A minibinder for bacterial MaoC, swap by swap

The target is the bacterial protein MaoC: MGKCVEEFVVGEVSSSPGRTVTETDIVQYSWVSGDTNPMHTDAEYSARSPLGRRIAHGTLGMSICTGLSARMGQFDGTAIAALGVDEWRFLAPIFIGDTVYLRTTVLSARISASKPDRGVVTRQMELLNQHGDVTQRGLMRTMVYSKEGLAAVTSDEQHNSATAFATEG

The starting design is an 82-residue minibinder: SDDPNVLVVTARKDGTASARVGDTEVPATSTPTTLADRRAWIVEATLPNGTRVWVLVIDKGDGSDENTFDVPLRSDDAADAQ

The site centres on a target strand that pairs with the binder's fifth strand. Binder R52, W54 and L56 make backbone hydrogen bonds to target I111, A109 and L107, respectively. Target V10 and L107 offer nonpolar surface, while R110, K115 and R141 bring positive charge. All structures and outcomes here are computed, not measured. Each step starts from the running best.

Step 1 makes the swaps V55->E and L56->R, and is predicted to be very harmful to binding. Both sit in the pairing strand, where V55 only grazes the target and L56 rests against target V10, G11 and L107. The variant cannot be placed reliably, so its contacts are unknown. Replacing leucine with a charge on that nonpolar patch is a plausible cause, but neither swap is isolated. The starting design stays.

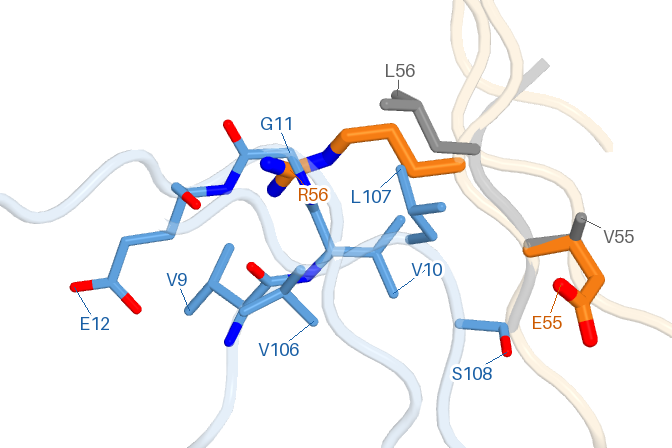
V55->E and L56->R, overlaid on the earlier pose near target V10, G11 and L107, with old side chains gray, new ones orange and target residues blue. The close-ups each come from a single predicted structure, whose polar contacts are dashed; the text follows the consensus of the predictions, so the two can differ.

Step 2, T51->D, appears strongly beneficial to predicted binding. On the pairing strand, threonine lies against target S112 and hydrogen-bonds to the backbone of A113. Aspartate keeps these contacts and adds packing and a salt bridge with target R110, the likely source of the gain. Elsewhere, binder F69 meets target L107, while binder W54 loses its packing against A109 and R110. This variant becomes the running best.

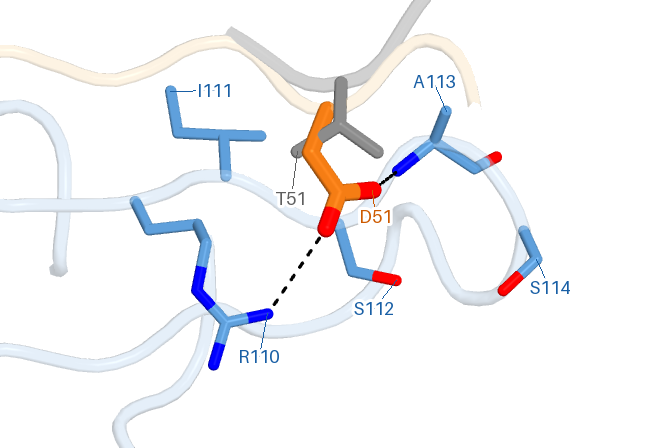
T51->D beside target R110, S112 and A113.

Step 3 combines R52->V with D77->Y, and modelled binding is worse than for the running best. Valine keeps the strand's hydrogen bond to target I111, which needs only the backbone. Loop residue 77, previously without a steady partner, now touches target A81, and binder P72 reaches target R141. These contacts do not explain the decline. Both swaps are dropped.

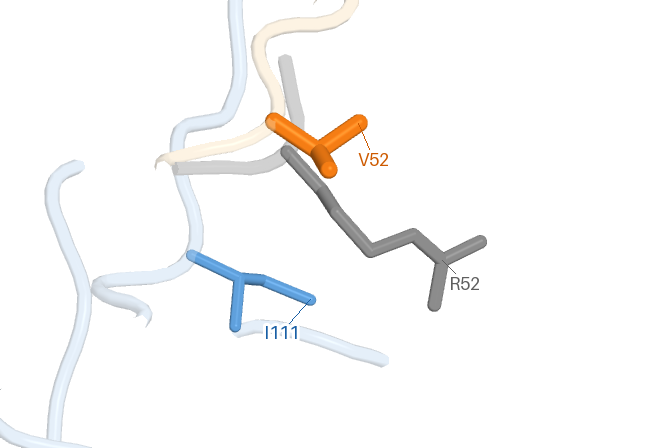
R52->V beside target I111.

Step 4 is L35->V, and its expected effect on binding is neutral. This third-strand residue trades contact with target T105 for contact with G11, apparently an even exchange. The running best keeps leucine.

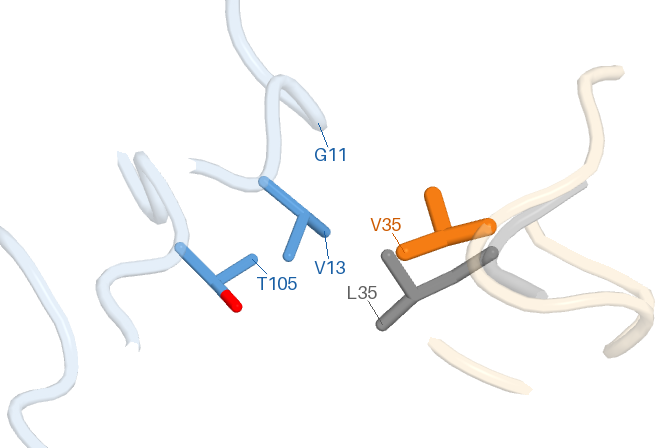
L35->V with target G11, V13 and T105.

In step 5, with I42->L and V55->M introduced, predicted affinity falls sharply. Beforehand, I42 in the fourth strand sits against target V10, and V55 against target S108. Afterwards there is no dependable model of the complex. Both swaps remove a beta-branched side chain, a shape that suits strands, which may matter, though the blame cannot be divided. Neither is kept.

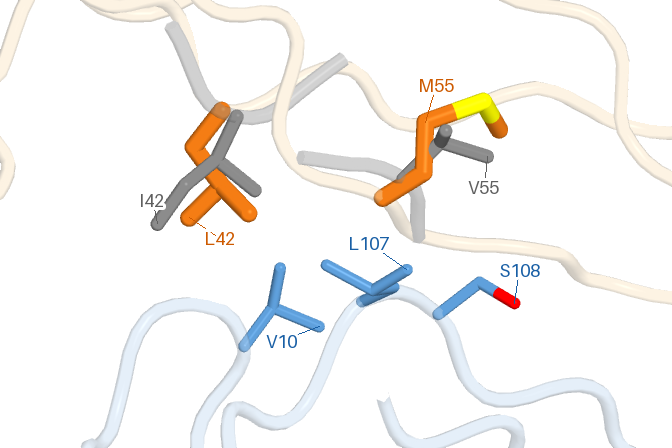
I42->L and V55->M near target V10, L107 and S108.

Step 6 pairs L35->V with A36->M, and the computed outcome is positive for binding. Residue 35 again shifts from target T105 to G11. In the adjoining loop, alanine has no lasting contact, whereas the longer, flexible methionine reaches target V13 and R103. Binder W54 also regains its packing against target A109. Since L35->V alone is neutral on the same background, methionine probably supplies the gain by covering more surface. Both swaps enter the running best.

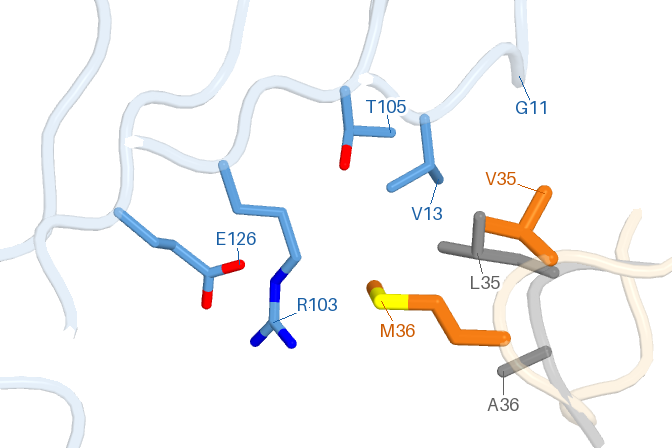
L35->V and A36->M with target G11, V13, R103 and T105.

Step 7 brings I42->V and F69->V, which together are predicted to benefit binding. The smaller V42 still meets target V10. In the sixth strand, F69 only brushes target L107, and V69 has no steady contact. Binder R74 gains packing against target R141, while binder L56 loses it against V10. Trimming may let the binder settle differently, but neither swap can take the credit alone. Both are carried forward.

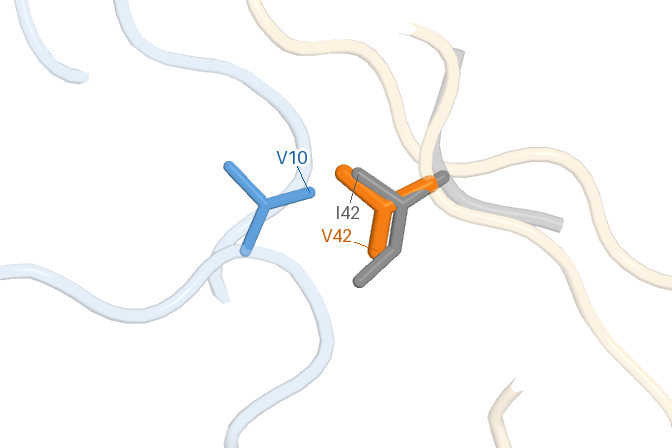
I42->V beside target V10.

Step 8, N49->Q with A78->V, appears inconsequential for modelled binding. Both positions are in loops. Either amide at 49 only skims target R110 and A113, and either small nonpolar residue at 78 lies against target M143. Similar chemistry gives similar contacts, and the running best stands.

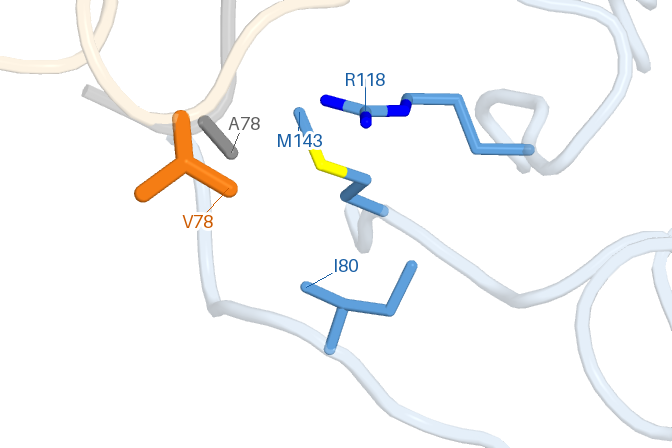
A78->V with target I80, R118 and M143.

Step 9 makes D77->G, and predicted binding is about equivalent to that of the running best. Glycine removes the salt bridge that this loop aspartate now forms with target K115. Ion pairs on flexible loops often contribute little because water competes for the charges, which may be the case here. Aspartate stays.

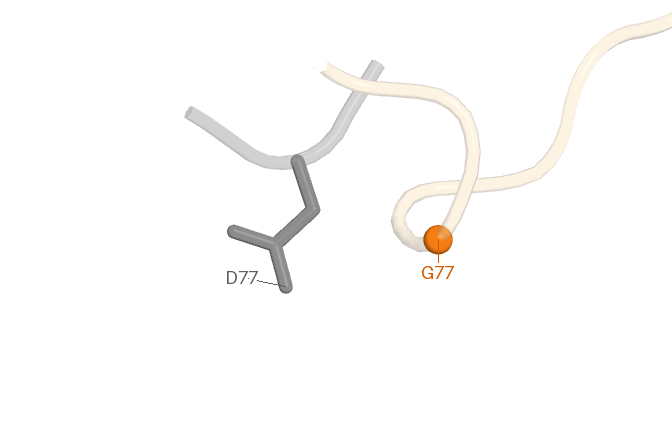
D77->G, with the old binder overlaid on the new pose and no target residue close enough to draw.

Step 10 is D2->G, and its computed effect on binding is neutral. Neither residue makes lasting contact with the target from this loop near the binder's N-terminus, so there is presumably little to gain or lose. The swap is not kept.

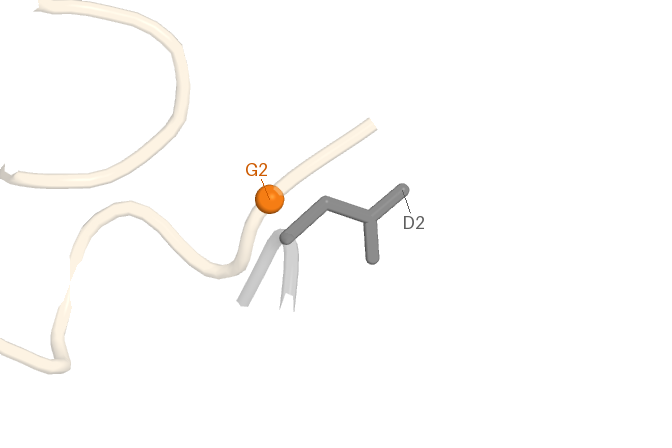
D2->G, with no target residue close enough to draw.

In step 11, with L56->S and D76->A introduced, expected affinity drops steeply. Serine preserves the strand pairing with target L107, touches V10 and adds hydrogen bonds to the backbone of V106 and L107, but leucine's packing against G11 and L107 is gone. Loop residue 76 goes from glancing contacts to resting on target R110, to which the backbone of binder L73 now bonds. Meanwhile, binder R74 loses its salt bridge with target D86 and its packing against R141. The new hydrogen bonds apparently cannot repay these losses, though either swap could be responsible. Both are discarded.

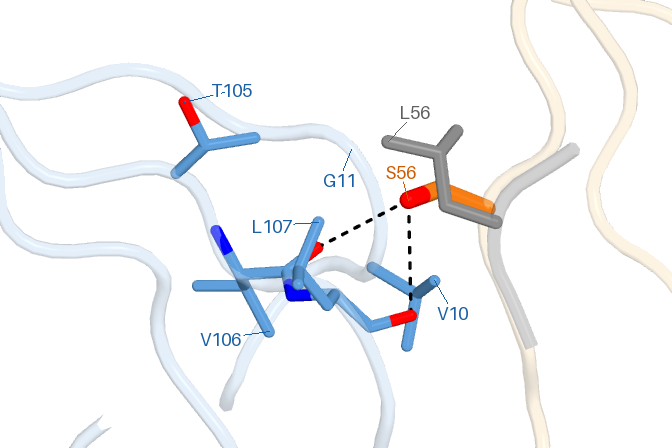
L56->S with target V10, G11, V106 and L107.

Step 12 combines V55->R with A78->Q, and the computed outcome is flat for binding. Arginine lies against target L107, which valine only grazes, perhaps using the nonpolar stem of its side chain. Residue 78 moves from target M143 to R110, and binder D77 gains contact with target V120 and a salt bridge with R141. The added contacts bring no clear net advantage, and the running best is unchanged.

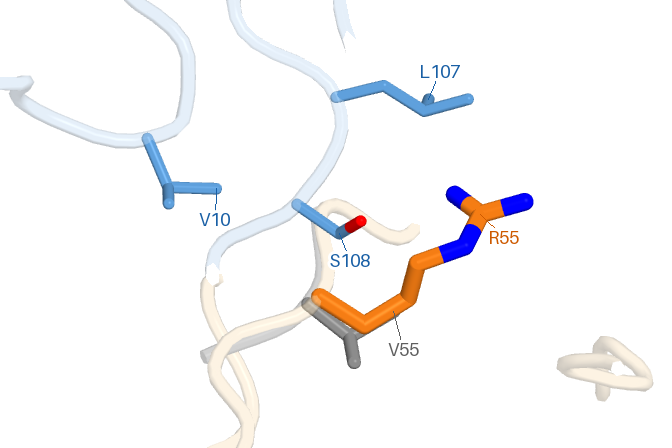
V55->R near target V10, L107 and S108.

Step 13 makes V42->M and N49->D, a pair predicted to harm binding. Methionine still touches target V10, as binder L56 now does again, and D49 turns a faint contact with target R110 into a salt bridge. The contacts alone do not explain the loss. Methionine may fit less well than a compact, beta-branched residue, and R110 already has binder D51 as a partner. Neither swap is retained.

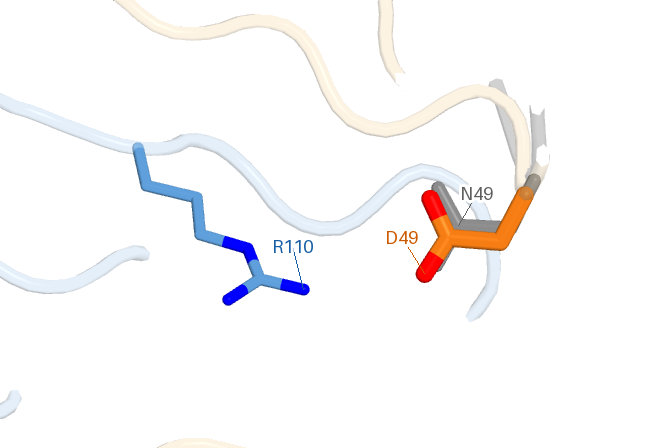
N49->D beside target R110.

Step 14, D51->Y, appears highly detrimental to predicted binding. Tyrosine still lies against target R110 and S112, but loses both the salt bridge to R110 and the hydrogen bond to the A113 backbone, which even threonine makes. New packing of binder W54 against R110 does not compensate. This single swap suggests that polar interactions matter more here than bulk. Aspartate stays.

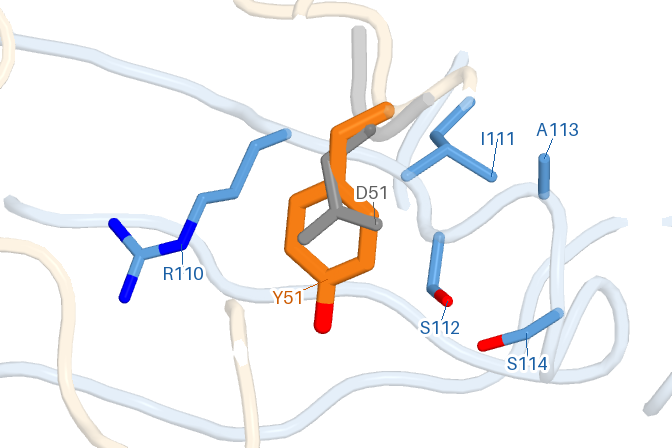
D51->Y beside target R110, S112 and A113.

Step 15 pairs L73->Q with Q82->G, and modelled binding roughly matches the running best. Loop residue 73 only brushes target R110 in either form, and the C-terminal residue 82 has no steady contact before or after. Both seem peripheral, and neither swap is adopted.

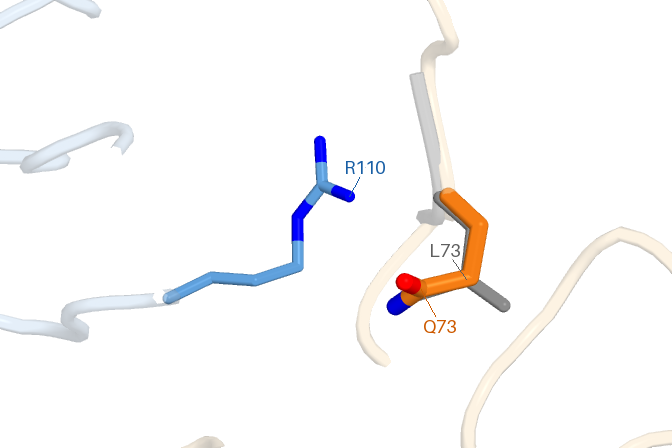
L73->Q beside target R110.

The best design overall carries L35->V, A36->M, I42->V, T51->D and F69->V, and is predicted to bind far better than the start: SDDPNVLVVTARKDGTASARVGDTEVPATSTPTTVMDRRAWVVEATLPNGDRVWVLVIDKGDGSDENTVDVPLRSDDAADAQ

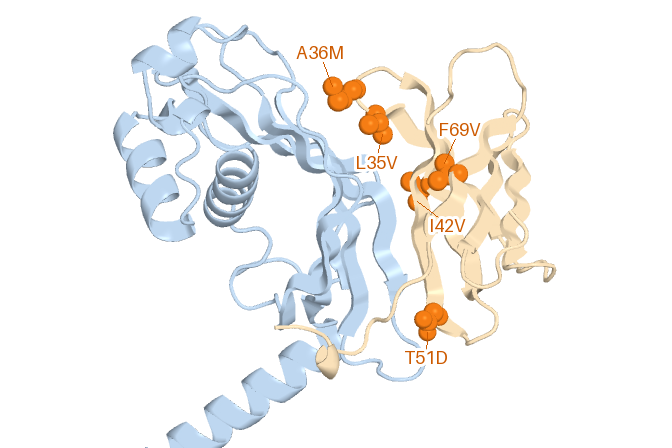
The final complex, with the target pale blue, the binder pale orange and side chains that differ from the start shown as orange spheres.

Against this target, the predictions favor a binder strand whose positions 52, 54 and 56 pair with target I111, A109 and L107. The clearest side-chain preference is aspartate at binder 51, which engages both target R110 and the A113 backbone. Nonpolar packing surrounds the paired strands: binder W54, never varied, covers target V10, A109 and I111, and binder M36 extends the interface to target V13 and R103. Leucine at binder 56 and a compact valine at 42 also seem favored, although that evidence comes from paired swaps.

The predictions argue against a bulky aromatic at binder 51 and, less certainly, against polar or charged residues at 56 and leucine or methionine at 42. Binder loop positions 73, 77 and 78 tolerate some change, and an extra salt bridge from a loop is not in itself a reason to expect tighter binding.